# Antibody substitutions against a CENP-V/GFA domain protein

The target is a CENP-V/GFA domain-containing protein from Pseudomonadota.

Target sequence: MYQGSCLCGAVTIEVHGGIESIIHCHCSKCRKSSGTAYATNGFVRKAGLIIKTGEEQMGCYETAPGKKRHFCKVCASPIFSSNNASPELLRLRLGILDADILEKPISHNFVSSRANWDDLDAQLPRYDEHEPGRAVKK

Starting antibody Fv, with heavy (HC) and light (LC) chains each numbered sequentially: VH: EVQLQQSGPELVKPGASVKMSCKASGYTFTTHHMNWVKQSHGKSLEWIGRIFPRAGGAFYNQKFKGKATLTVDKSSRTAHMELRSLTSADSALYFCVRQYQKDGVYLDYWGQGTTVTVSS VL: DILLTQSPAILSVSPGERVSFSCRASQSVYDDVHWYQQRTNGSPRLVIKYASELASGIPSRFSGSGSGTDFTLSINSVESEDIADYYCQQNIRRLWTFGGGTKLEIK

Modelled complex:
């Protein structure tokens, strides 16, 4: 079980059932929404992500039909995003977790959109879009 | 040291309202939720709700929606609860409770309680 | 709503004995159960957090165990200062709930 919060403490979360995969997403929406060279997203089961407190303090922005980004309205910390194509999974922003985790990233995705000022490691595979084997509901 | 000092006992008539206070010290008031708990006649504990002092947003147990109103005064580091339309069922001991939330969520420091007695 | 059932209502033991308090949840709460001690005329005090973690300032004779639906608070050698009511509490869902309590008496 992992614990986390937004910057100000208004939103607190727990993650049960672990993190199924971790990717670094370089798409322009991830860069803009996080204000970073890429977003590190951990896929968690919707049922396993518990908003312990502060759900009432969360905002939501729909970036495209069925794609939503959730954040703390008080401090702007991004928390997770959702996609109706995979309704049982949420994309957790791993930077909000309080402690070290066991899981490791598996890839850099959407690298054609990467920032030119950030050097990527050489060890992880790089993809123009999603990693192979991504479960997507049609 | 964390301390929550609650206002004194209240004796009120049915149908009236009462507003009690909880003054916090020994920690950063604006970064921790403040919770309220009802204890009926030395027995059951019921969670009423919580408020986030920085933003003033509150979340209520449905049972207490319309009965309780939670507010804060950040400048005096004081949380308030107002109970309205009092009946004998509202006679109880009411606690404010600080929420620990750095690397877990739990209720770690309790005020001394405010007794409310509703008399006919 | 998640119902927490504490049993028995009263535990009566001699000083130095081991005692255990039971809390059962109506559905899984993972390990998000916390235990409180309330002495006569006192405020509740956190004893155990997250089923098994000892709270700050609590004597090591207190311990907790369990996960899912069945939880236990234990005192391995009861002292007179342990006379109190003990409550379990869960905070896994939007509505946080407490058990009905178990009273510890020394005979």

All structures and binding effects here are model predictions, and experiments might show otherwise.

## The light-chain loops

What happens with HC D103G (CDR-H3), LC D32H (CDR-L1) and LC N91D (CDR-L3)?

Prediction: The mutant binds worse than its parent, the starting design. LC H32 hydrogen-bonds to target E14 but gives up the aspartate's salt bridge with target K52. LC D91 forms its own bridge to that lysine, apparently without compensating. HC 103 grazes the target either way, while HC H33 loses contact with target A10.

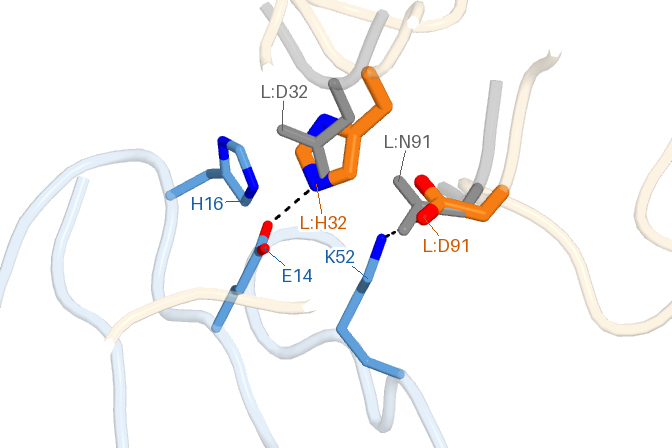
LC D32H and N91D near target E14 and K52, with old side chains gray, new ones orange and target residues blue. Throughout, dashed lines are the polar contacts of just the one model drawn; only those that persist from model to model count as bonds in the text.

How does LC D32N fare alongside LC I92L and R93K in CDR-L3?

Prediction: Binding is about the same, so the parent stays. Neutral LC N32 hydrogen-bonds to both target E14 and K52. It removes a repulsion but also a salt bridge, effects that may cancel. LC 92 still rests against target I50, and LC 93 remains peripheral.

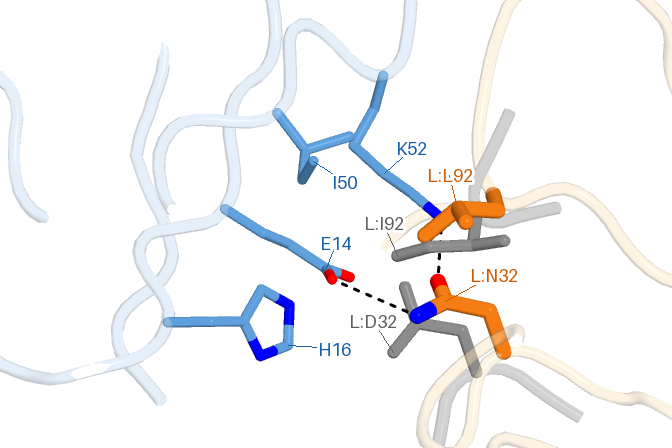
LC D32N and I92L near target E14, I50 and K52.

## The heavy-chain loops and their neighbors

What follows from HC Q101G (CDR-H3), LC D31S (CDR-L1) and LC R93H?

Prediction: This mutant binds far worse and has no reliable docking position. In the parent, both LC residues contribute little contact, whereas HC Q101 hydrogen-bonds to the backbone of target G9. Glycine has no side chain to make that bond, a plausible but unisolated cause.

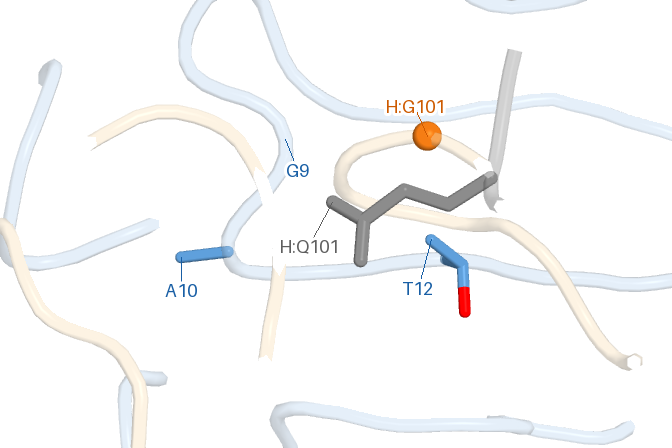
HC Q101G, overlaid on the parent's pose, near target G9, A10 and T12.

What if HC H33Y (CDR-H1) accompanies HC D103G and LC D32N?

Prediction: The mutant binds better and becomes the parent. HC H33 only leaned on target A10. The longer tyrosine hydrogen-bonds to the backbone of target A10 and G54 and packs against A10 and T53. LC N32 again links target E14 and K52, and HC G103 stays marginal. The tyrosine's reach may outweigh a lost bond from HC Q99 to target T53, though the credit belongs to the combination.

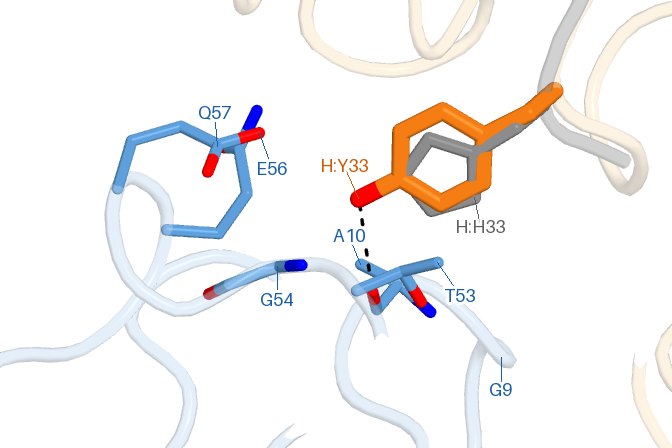
HC H33Y near target A10, T53 and G54.

What is the effect of HC F52W (CDR-H2) with HC Q101F and V105S (CDR-H3)?

Prediction: Binding is far worse, and the model cannot place the antibody with confidence. The parent's HC F52 covers target C8, G9 and A10, where tryptophan may be too bulky. Phenylalanine cannot reproduce HC Q101's hydrogen bond, and serine offers less surface than HC V105 lays against target T12 and K52.

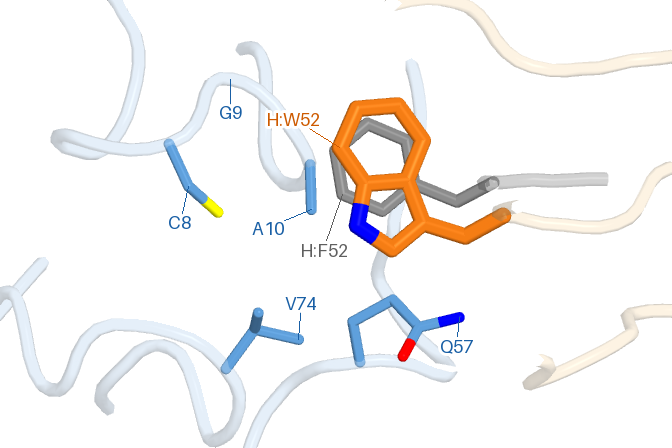
HC F52W near target C8, G9 and A10.

How do HC Q99L, Q101N and K102R, all in CDR-H3, compare?

Prediction: They leave binding essentially unchanged and are not kept. HC N101 preserves the bond to the backbone of target G9, suggesting that a shorter amide suffices. HC 99 only brushes target T53 before and after, and HC R102 just reaches target C8 and G9.

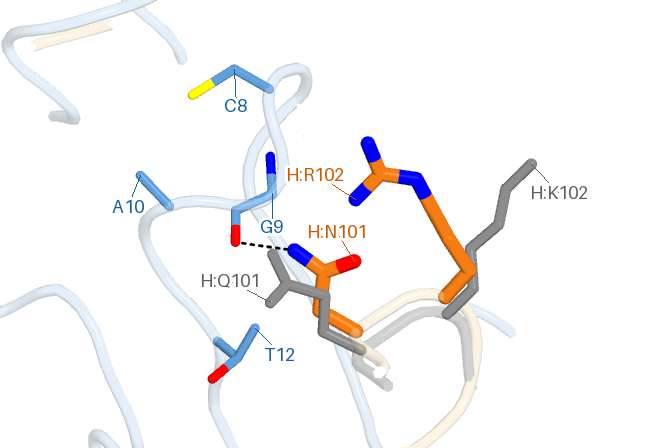
HC Q101N and K102R near target C8, G9 and A10.

## Around the target's strands and helix

What comes of HC A55T (CDR-H2) with LC N91W and R93F?

Prediction: The mutant binds worse, despite new contacts. HC T55 adds a hydrogen bond to target Q57, LC W91 packs against target K52 and T53, and LC F93 meets target E55. However, LC W96 leaves target T53, HC F52 leaves target G9, and HC Y33 loses its bond to target G54. The added bulk may displace these neighbors.

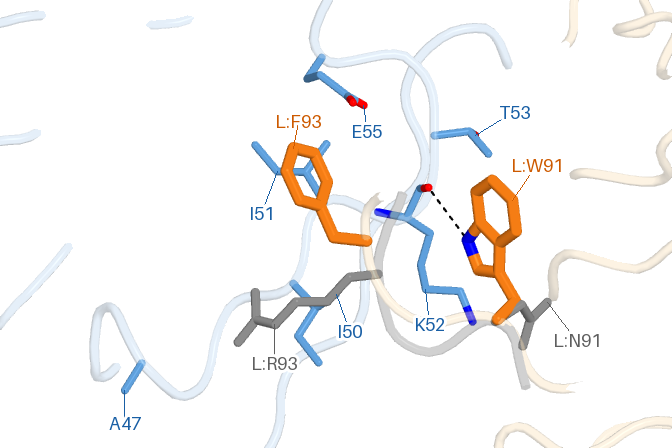
LC N91W and R93F near target K52, T53 and E55.

Where do HC R54V (CDR-H2), LC Y50L (CDR-L2) and LC R94D (CDR-L3) lead?

Prediction: They give worse binding than the parent. HC V54 keeps the contact with target V74, but LC L50 loses the tyrosine's packing on target M1 and hydrogen bond to E14. LC D94 replaces a salt bridge to target E55 with like charges side by side. Either LC substitution could explain the decline.

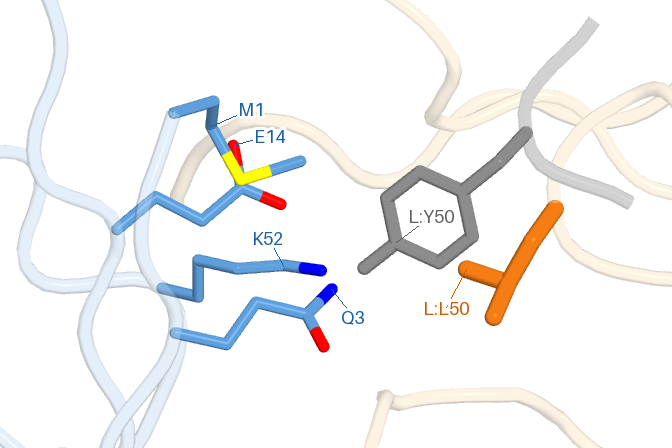
LC Y50L near target M1, Q3 and E14.

What about HC R54L, LC N32H and LC R93K?

Prediction: This combination binds worse. HC L54 still touches target V74, while LC K93 loses a faint contact. LC H32 keeps the hydrogen bond to target E14 but merely packs against K52, and HC G104 loses its backbone bond to target Q3. Both mutants with histidine at LC 32 fall behind, hinting that it suits the lysine poorly.

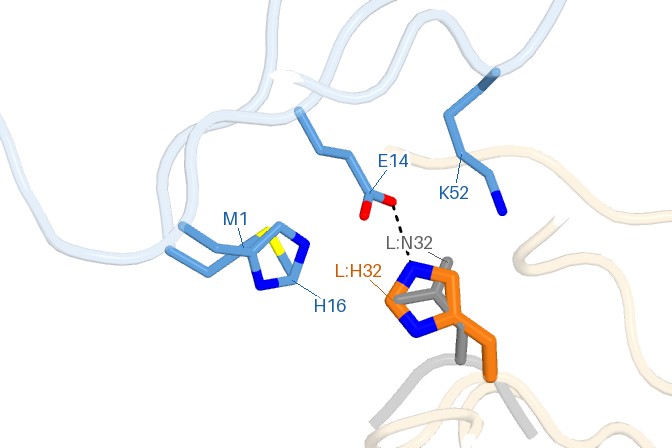
LC N32H near target E14, H16 and K52.

How does the antibody respond to HC R50L and F59T (CDR-H2) plus HC Q99R?

Prediction: It binds far worse, with no dependable bound structure. In the parent, HC R50 lies against target T53 and HC F59 against target E56. Smaller side chains may leave gaps there, while arginine at HC 99 may crowd the same threonine.

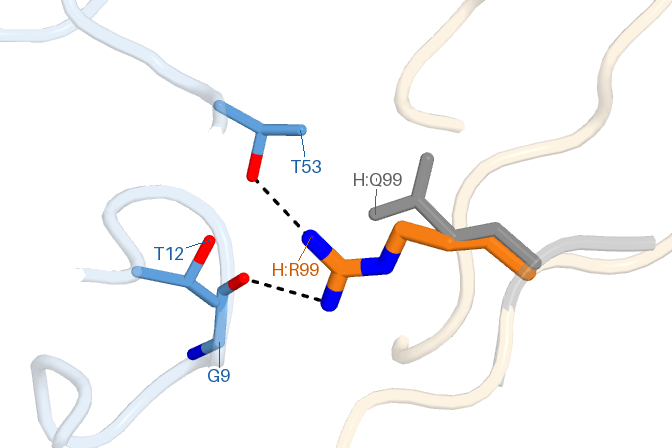
HC Q99R near target G9, T12 and T53.

## The CDR3 loops and surrounding positions

What results from HC K102R with LC I92L and L95T (CDR-L3)?

Prediction: Binding is better, and this mutant becomes the parent. The contacts do not explain why. LC L92 packs against target I50 as isoleucine did, neither HC 102 nor LC 95 steadily touches the target, and HC Y33 loses its bond to target G54. An indirect effect on loop shape is possible.

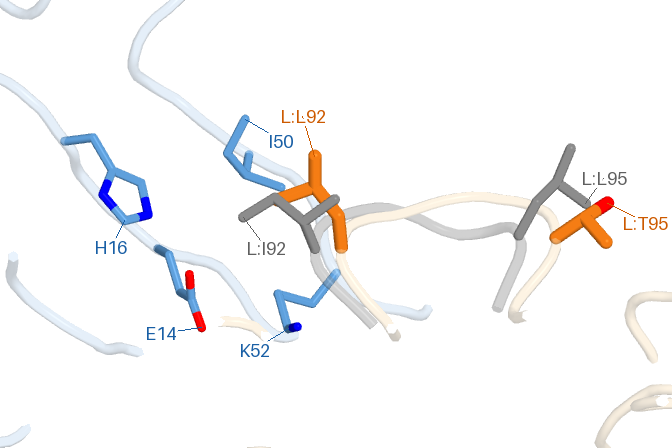
LC I92L and L95T, with target I50 and K52.

What do HC G57N (CDR-H2), HC V105E and LC L92E do together?

Prediction: The mutant binds far worse. HC N57 gains a hydrogen bond to target Q57, and HC E105 bonds to target T12 and T53. Yet LC E92 largely loses the packing on target I50, and LC N91 loses a bond to target K52. Putting charges in place of hydrophobic contacts probably costs more in shed water than the new bonds repay.

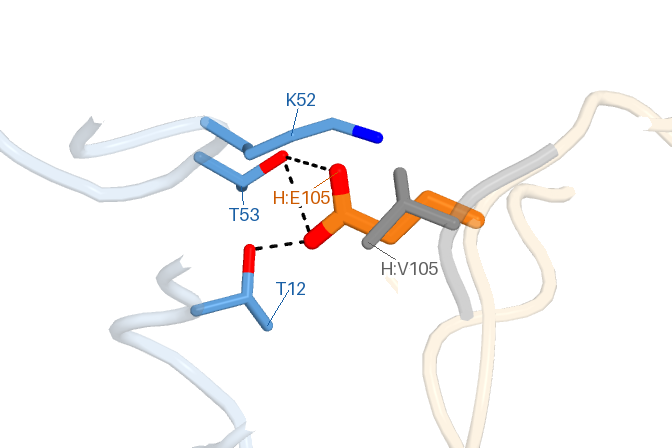
HC V105E near target T12, K52 and T53.

How does the parent compare with a mutant carrying HC R50T, HC F59R and LC R94K?

Prediction: The mutant binds far worse, and its placement is uncertain. Threonine cannot form the salt bridge from HC R50 to target E56, and HC F59's ring no longer covers that glutamate. LC K94 keeps the positive charge that pairs with target E55, so the HC substitutions are the likelier causes.

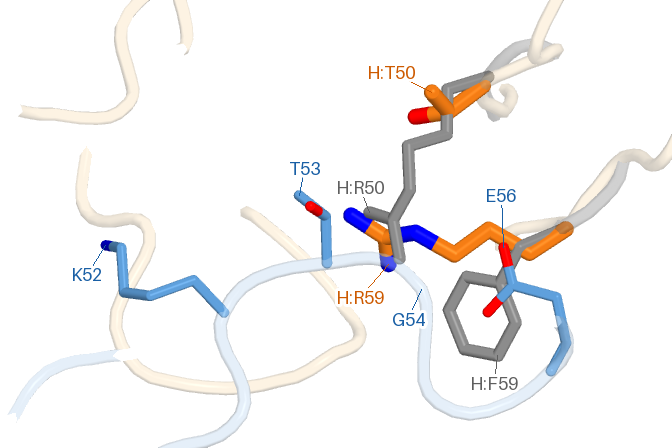
HC R50T and F59R, overlaid on the parent's pose, near target T53 and E56.

What changes with HC G57V and the CDR-L1 substitutions LC Y30L and N32L?

Prediction: Binding is far worse, and the parent stays. HC V57 adds packing on target Q57, and LC L30 still meets target H16. LC L32 cannot hydrogen-bond to target E14 or K52, which probably leaves those charges poorly satisfied. Replacing HC G57 may also strain its loop.

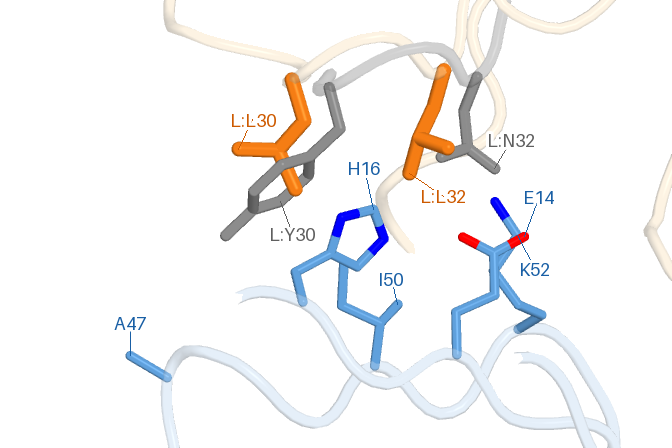
LC N32L and Y30L near target E14, H16 and K52.

## What the predictions favor

The best design carries HC H33Y, K102R and D103G with LC D32N, I92L and L95T. It is predicted to bind better than the start, with a moderately confident interface.

Final sequence: VH: EVQLQQSGPELVKPGASVKMSCKASGYTFTTHYMNWVKQSHGKSLEWIGRIFPRAGGAFYNQKFKGKATLTVDKSSRTAHMELRSLTSADSALYFCVRQYQRGGVYLDYWGQGTTVTVSS VL: DILLTQSPAILSVSPGERVSFSCRASQSVYDNVHWYQQRTNGSPRLVIKYASELASGIPSRFSGSGSGTDFTLSINSVESEDIADYYCQQNLRRTWTFGGGTKLEIK

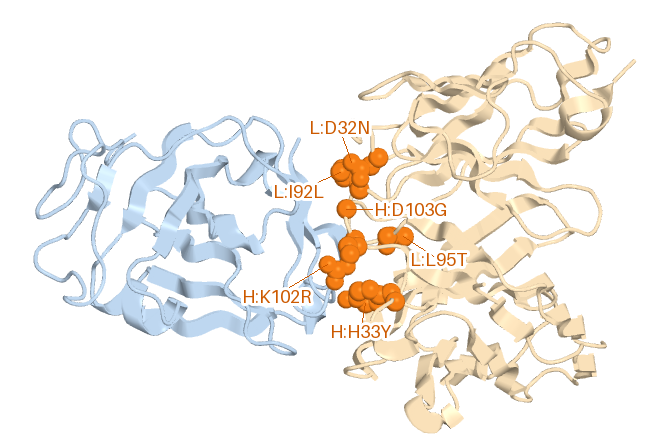
The final complex, with the target pale blue, the binder pale orange and side chains that differ from the start as orange spheres.

Since substitutions come in groups, single-position preferences are inferences. Against the target's C8–A10 loop, the predictions favor tyrosine at HC 33, phenylalanine at HC 52 and an amide at HC 101. Target E14 and K52 suit polar partners: LC N32, N91 and Y50. The acidic target residues E55 and E56 pair with LC R94 and HC R50, with HC F59 alongside. Hydrophobic side chains belong at HC 105, against target T12 and K52, and at LC 92, against target I50.

The predictions disfavor acids at those hydrophobic positions or facing target E55, histidine or leucine at LC 32, and shrinking HC R50 and F59 together. Extra contacts are a poor guide when they come at the expense of existing ones.